# Side-chain preferences of a minibinder against the sulfur carrier protein ThiS

An isoleucine on a surface loop marks the site considered here, offering a hydrophobic side chain amid several arginines and glutamates. It belongs to the target, the sulfur carrier protein ThiS from Gammaproteobacteria, and the binder is a 63-residue helical miniprotein. All structures and binding outcomes are computational predictions, and none comes from an assay.

Target sequence: MARNRTTGRKRAQAAKVGFADPSRDNARMDILLNGEPRSLAPALTVLELLQLEGLADRRVAVEVNAEIVARGRHAEHRLADGDRVEIVHALGGG

Starting binder sequence: MPREVREFLERVRANPNHTPASDWRENAKRVVGDPELRREVLEALAGIDPDLAETFEAMLAAA

In silico complex, binder last:
């Protein structure tokens, strides 16, 4: 008796794959922004991130991986996958 | 000026791009309740780099 134990092995390769992001054709970059995950375009600068968040014209403190990035460096500082970014901005005036 | 705040300014002056963010937050807390000290610290930071003063102002406002 020949029992074929053929399973859908072609389909199984997708189930437990370690892909965290199946849309990798755009090479997205994932950061933590103020403790929350964000998916961004690759090679985004700090300034571009501030523009997306509507904060580019605001007084902010930007921290990347627990270090300050002063405003003069926002346009040149490229974010990397896995960066932890904190944007601190005024809420109560001042 | 309190010694801790003066030492913070010295650390920033020595290494403006590598001062730990916790150091900035801690010193903003020391300064936020003292308007004269706030002004002195902001002036010192602006003397190093005006963008650092802007950064500290944001942290003071959030403190």
């Amino acid at each position: 008796m020949a029992r074929n134990r053929t399973t859908g092995r072609k389909r199984a390769q997708a189930a437990k794959v370690g892909f965290a992001d199946p849309s990798r054709d755009n090479a997205r970059m994932d950061i933590l922004l103020n403790g929350e995950p964000r998916s961004l375009a690759p090679a985004l600068t700090v300034l571009e991130l501030l523009q997306l968040e509507g904060l580019a014209d605001r007084r902010v403190a930007v921290e990347v991986n627990a270090e300050i990035v002063a405003r003069g460096r926002h346009a040149e500082h490229r974010l990397a996958d896995g960066d932890r970014v904190e944007i601190v901005h005024a809420l109560g005036g001042g | 000026m309190p010694r801790e705040v003066r030492e913070f300014l010295e650390r920033v002056r020595a290494n403006p791009n590598h001062t730990p963010a916790s150091d900035w937050r801690e010193n903003a807390k020391r300064v936020v309740g003292d308007p004269e000290l706030r002004r002195e610290v902001l002036e010192a930071l602006a003397g190093i780099d005006p963008d650092l003063a802007e950064t500290f102002e944001a942290m003071l406002a959030a403190a």

In the starting model, binder helix 2 and the preceding loop meet target Glu63, Ala66, Glu67, Ile68 and Arg73. Binder helix 4 also reaches Ile68, along with target Arg59 to Ala61, Arg71, Gly72 and Ala90. Each design makes one edit to the baseline, meaning the best design so far, and is compared with it.

## Helices 2 and 4

The Ala21Thr design, edited in binder helix 2, is predicted to bind more weakly than the starting baseline. Threonine retains alanine's packing against target Glu63 and Ala66 and its main-chain hydrogen bond with Ala66, and adds a hydrogen bond to the Ala66 backbone. These contacts do not explain the loss, and Ala21 stays.

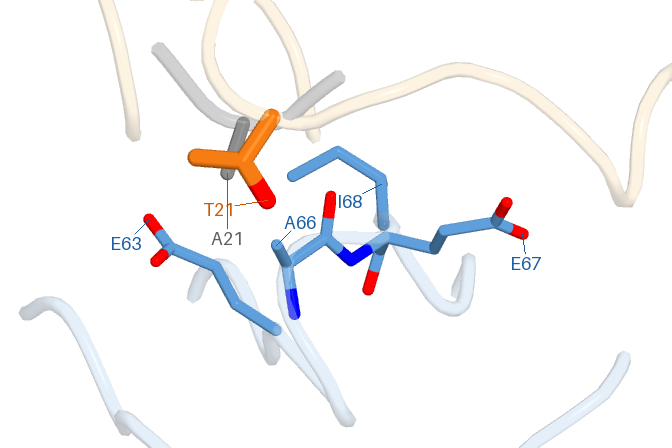
Ala21Thr with target Glu63, Ala66, Glu67 and Ile68, showing the old side chain in gray, the new one in orange and the target residues in blue. Each close-up shows one of several predicted models, with close polar atoms joined by dashes; the description keeps to bonds found in a majority of the models.

In helix 4, Ala58Val raises predicted affinity. Alanine rests against target Arg59, Val60 and Ala61, and valine extends this reach to the strand residues Val88 and His89. Nearby, binder Met59 gains contact with target Glu63, while binder Thr55 loses target Ala61. The small branched side chain probably covers the strand surface more fully than a methyl group can. Val58 enters the baseline.

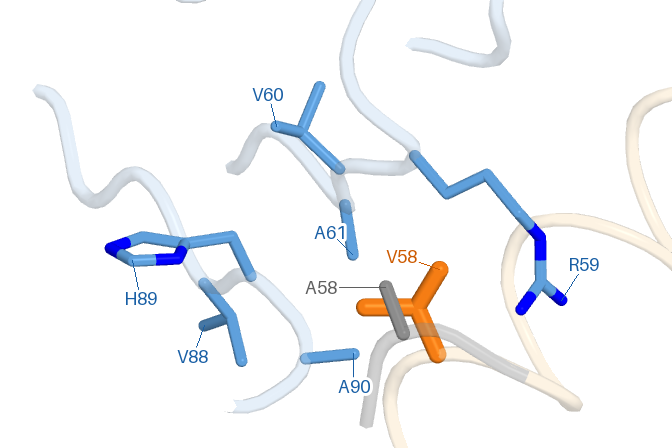
Ala58Val beside target Arg59, Val60, Ala61, Val88, His89 and Ala90.

Predicted affinity is lower with Arg25Ile, in helix 2. The binder's arginine forms a salt bridge with target Glu63, whereas the shorter, uncharged isoleucine only grazes that residue. Loss of the charge pair is the likely cause, and the baseline retains Arg25.

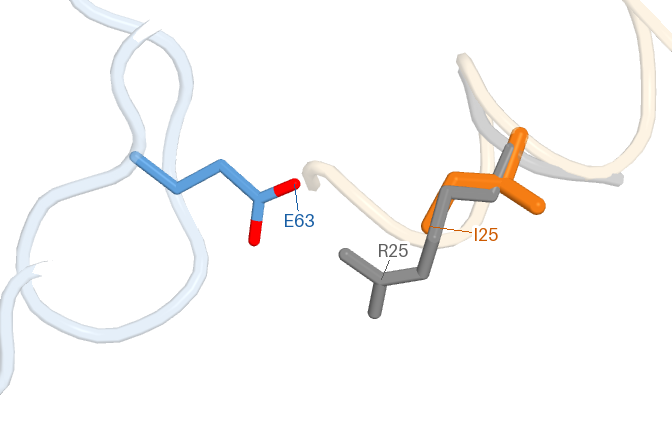
Arg25Ile opposite target Glu63.

Asp51Pro, in helix 4, gives a design that is predicted to bind more weakly. Aspartate lies against target Arg71 and hydrogen-bonds to the backbone of Gly72, while proline simply touches Gly72. Binder Glu54 and Met59 also lose their packing with target Arg71 and Glu63, respectively. The proline ring cannot replace the hydrogen bond and restricts the backbone, and either effect could contribute. Asp51 is kept.

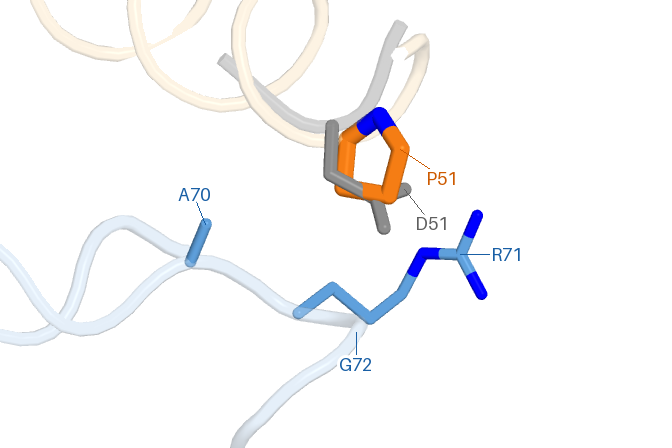
Asp51Pro next to target Ala70, Arg71 and Gly72.

With Val58Leu, predicted affinity is far lower. Leucine still meets target Arg59, Val60 and Ala61, but exchanges Val88 and His89 for Ala90. A new salt bridge from binder Glu54 to target Arg59 does not make up the difference. Since both side chains are hydrophobic, shape is the probable issue: leucine is longer and branches farther from the backbone, so it may sit poorly where valine fits. Val58 remains.

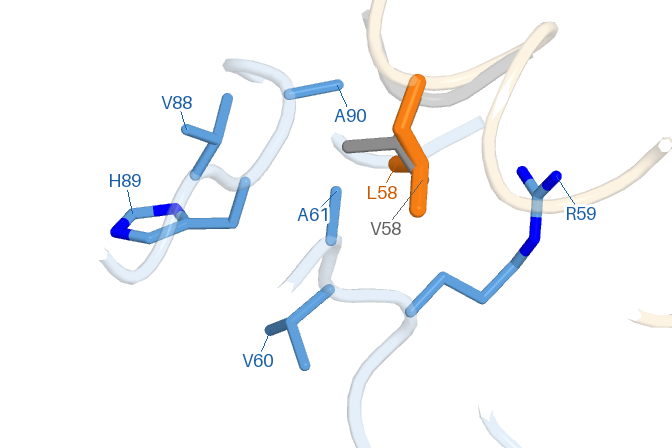
Val58Leu with target Arg59 to Ala61 and Val88 to Ala90.

## The binder loop and the target strands

The loop edit Asn17Tyr is predicted to weaken binding and is not carried forward. Both asparagine and tyrosine lie against target Arg73, so the contacts offer no clear reason. Aromatic rings can stack favorably with arginine, but placing one here brings no net benefit in the model.

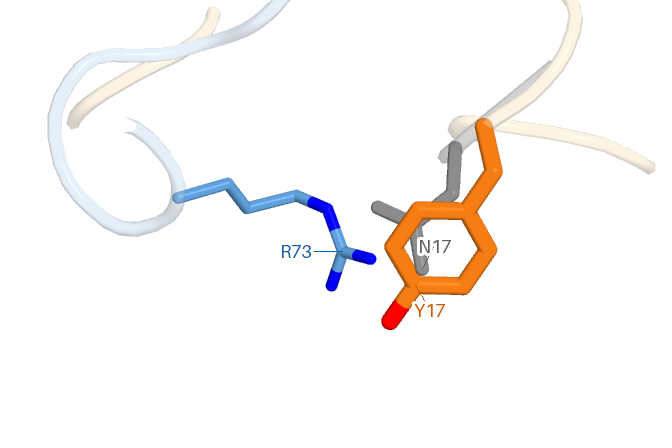
Asn17Tyr alongside target Arg73.

Back in helix 4, the Val58Asn design is predicted to bind far more weakly. Asparagine hydrogen-bonds to target Arg59 and the Val60 backbone and stays in contact with both residues, but gives up Ala61, Val88 and His89. Among other shifts, the salt bridge between binder Glu57 and target Arg59 disappears. The new hydrogen bonds appear to be a poor trade for nonpolar packing, perhaps because an amide must shed water to make them. The baseline is unchanged.

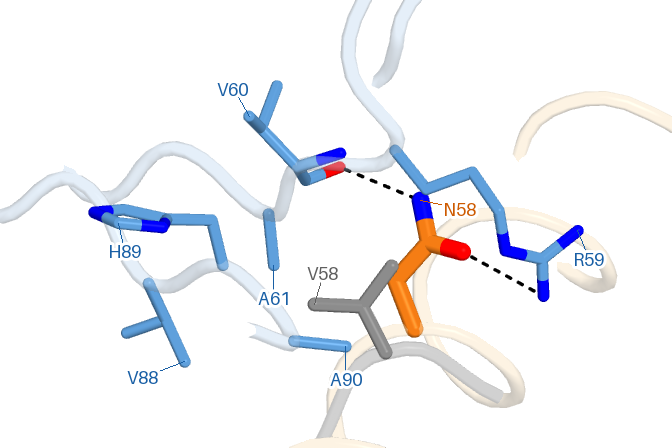
Val58Asn facing target Arg59 to Ala61 and Val88 to Ala90.

Thr19Ala, in the binder loop, gives higher predicted affinity. The main-chain hydrogen bond to target Ile68 persists, and alanine now also packs against Ile68 and makes a backbone hydrogen bond to target Glu67. Binder Ala21 and Met59 lose contact with target Ile68 and Glu63, respectively. A smaller side chain may let the two loops settle together more easily. Ala19 joins Val58 in the baseline.

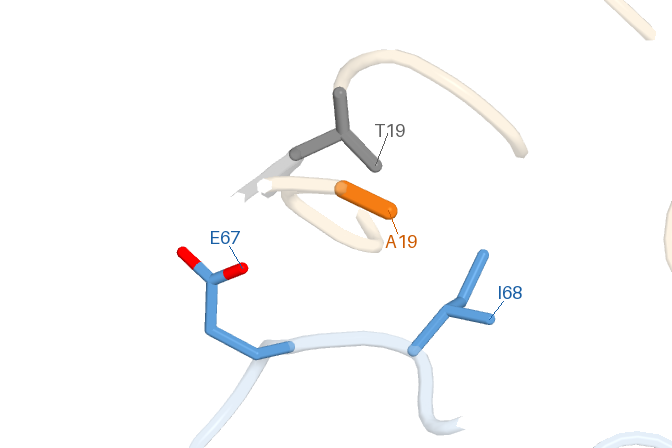
Thr19Ala beside target Glu67 and Ile68.

Predicted affinity is about the same with Asn15Arg, earlier in the binder loop. Neither side chain makes a persistent contact with the target, so the added positive charge presumably finds no partner there. Asn15 stays.

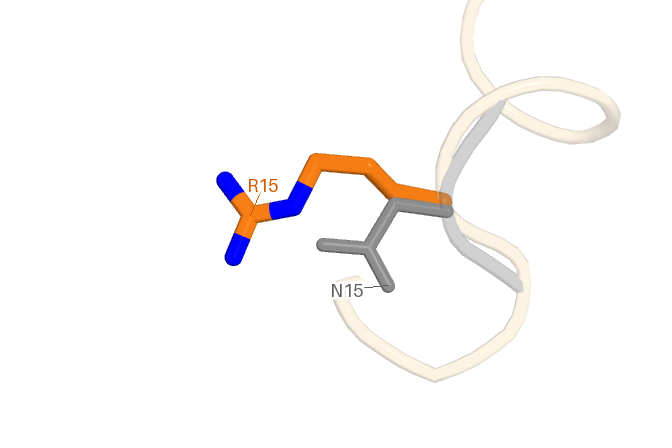
Asn15Arg, with no target residue near enough to be drawn.

## Around target Glu67 and Ile68

The Trp24Phe design, edited in helix 2, is predicted to bind more tightly. Either ring rests on target Ile68, and the differences lie elsewhere. Binder Asn17 gains a backbone hydrogen bond to target Arg73, and binder Ala21 and Asp51 gain packing against target Ile68 and Ala70, respectively. Meanwhile, binder Ala19 and Met59 stop packing against Ile68, and Ala19 loses its bond to target Glu67. The smaller ring may allow the surrounding interface to seat better, although these mixed changes single out no cause. Phe24 is carried forward.

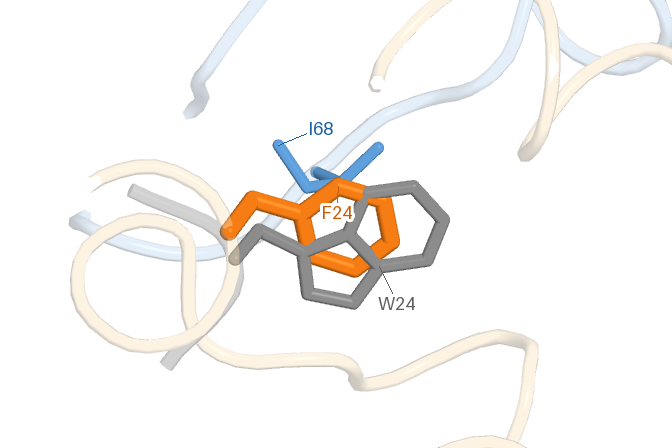
Trp24Phe against target Ile68.

Pro20Ser, just before helix 2, leaves predicted affinity essentially unchanged. Proline only brushes target Ala66 and Glu67, and serine is similarly peripheral to Ala66 and Ile68. Binder Ala19 and Leu52 pick up packing against Ile68 as binder Ala21 loses it. The rigidity of proline seems dispensable here, but serine offers no advantage and Pro20 remains.

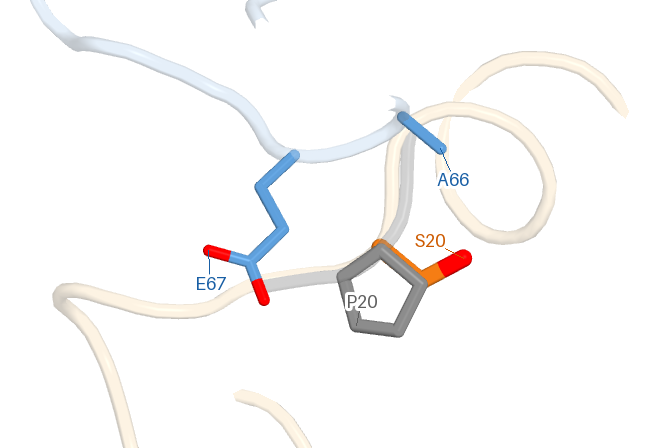
Pro20Ser near target Ala66 and Glu67.

The design carrying the loop edit His18Lys is predicted to bind about as tightly as the baseline. Histidine lies against target Glu67 and hydrogen-bonds to it, whereas lysine hardly engages it despite the complementary charge. This suggests that the histidine contact contributes little on balance. The baseline keeps His18.

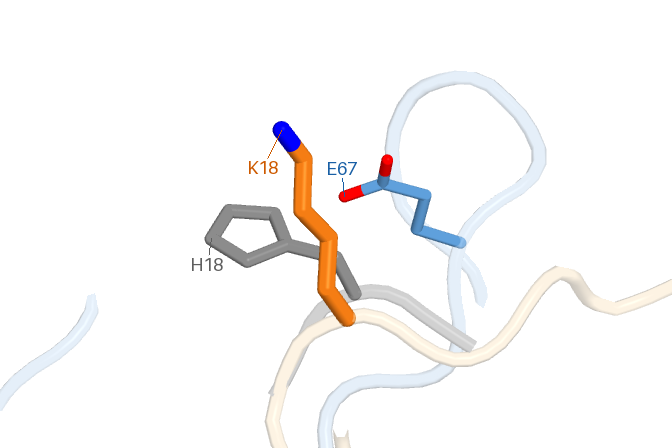
His18Lys opposite target Glu67.

Ala19Pro makes no appreciable difference to predicted affinity. Proline preserves the main-chain hydrogen bond with target Ile68 and adds packing against it, while binder Asn17 loses its packing with target Arg73. Proline has no backbone NH, so the bond presumably uses its carbonyl oxygen, which would help explain why the ring is tolerated. Ala19 is retained.

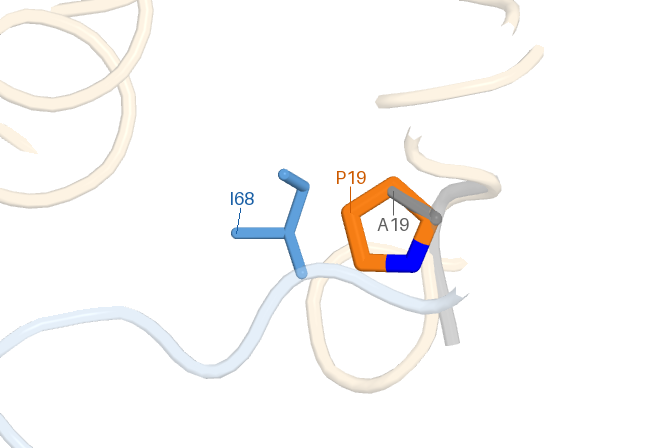
Ala19Pro next to target Ile68.

## Helix 4 and the target arginines

With Glu54Phe, predicted affinity stays level with the baseline. Glutamate packs against target Arg71 and forms a salt bridge with it, while phenylalanine lies against both Arg59 and Arg71. Binder Asp51 takes over the salt bridge, binder Ala61 gains contact with target Ala90, and binder Val58 loses target Arg59. The gains and losses plausibly cancel, and Glu54 stays.

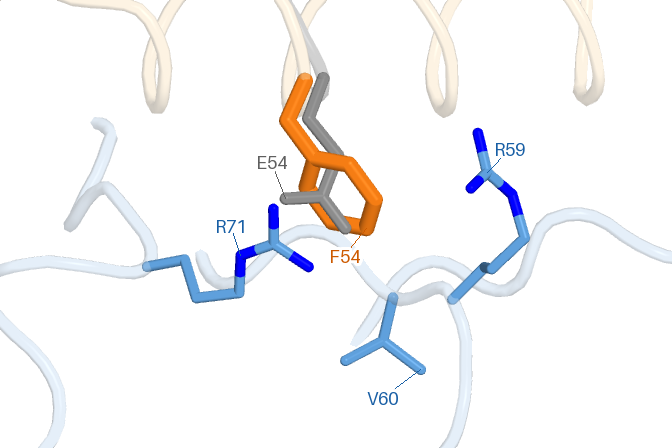
Glu54Phe with target Arg59, Val60 and Arg71.

The charge reversal Glu57Lys also has little effect on predicted binding. The binder glutamate's salt bridge with target Arg59 is lost, and lysine makes only a glancing contact. However, binder Glu54 switches from target Arg71 to pair with Arg59, binder Ala61 gains target Ala90, and binder Ala21 loses target Ile68. A neighboring acid that can change partners may cushion the reversal. Glu57 is kept.

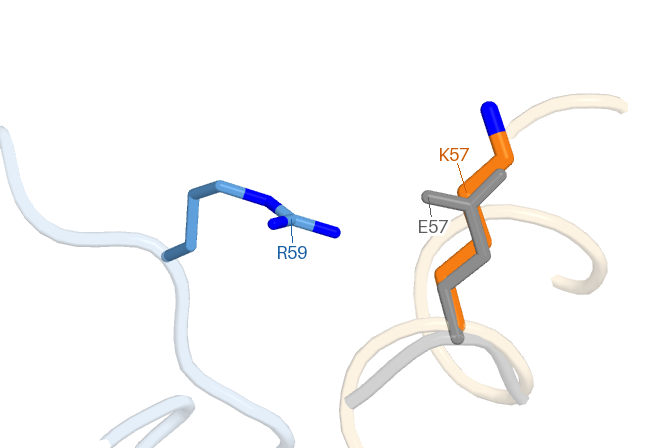
Glu57Lys beside target Arg59.

Val58Glu lowers predicted affinity. In this baseline, valine contacts target Arg59, Val60, Ala61, Val88 and Ala90. Glutamate keeps the packing from Arg59 to Ala61, adds a salt bridge with Arg59 and hydrogen-bonds to the Ala90 backbone, but no longer packs against Val88 or Ala90. Like alanine, leucine and asparagine, it lacks the Val88 contact, which supports the inference that valine's particular fit matters. The edit is not adopted.

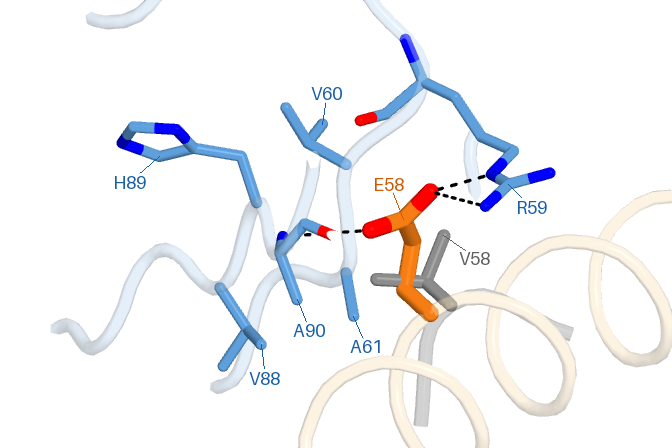
Val58Glu among target Arg59 to Ala61 and Val88 to Ala90.

## The interface as a whole

The best design combines Thr19Ala, Trp24Phe and Ala58Val. It is predicted to bind far more tightly than the starting design, and its interface is modelled with confidence.

Final binder sequence: MPREVREFLERVRANPNHAPASDFRENAKRVVGDPELRREVLEALAGIDPDLAETFEVMLAAA

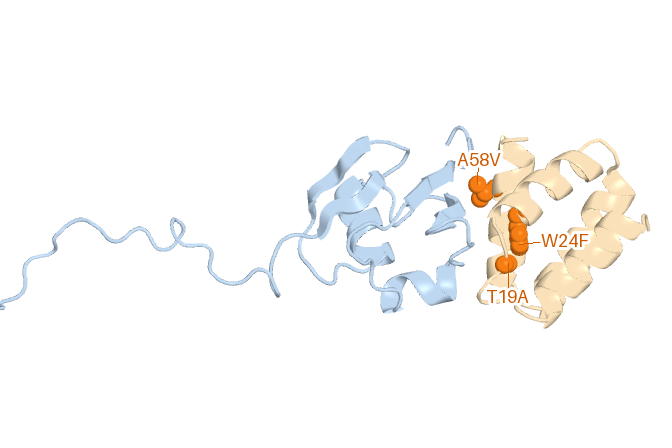
The whole final complex, with the target in pale blue, the binder in pale orange and the side chains that differ from the start as orange spheres.

The predictions favor a binder that covers two nonpolar areas of ThiS with side chains of the appropriate size. At binder position 58, compact, β-branched valine suits the surface formed by target Val60, Ala61 and Val88. At target Ile68, phenylalanine is preferred to tryptophan at binder position 24, with binder Ala21 and Thr55 packing alongside. Binder positions 19 and 21 make main-chain hydrogen bonds to target Ile68 and Ala66. Both favor alanine over threonine, and position 19 also accepts proline.

Around these areas, the predictions favor keeping binder Arg25 paired with target Glu63, binder Asp51 bonded to the backbone of target Gly72, and binder Asn17 against target Arg73. Binder positions 15, 18, 20, 54 and 57 each tolerate the one replacement tried. The choices to avoid are tyrosine at 17, isoleucine at 25, proline at 51 and, above all, a longer or polar side chain at 58, where even a new hydrogen bond or salt bridge leaves predicted affinity below that of valine.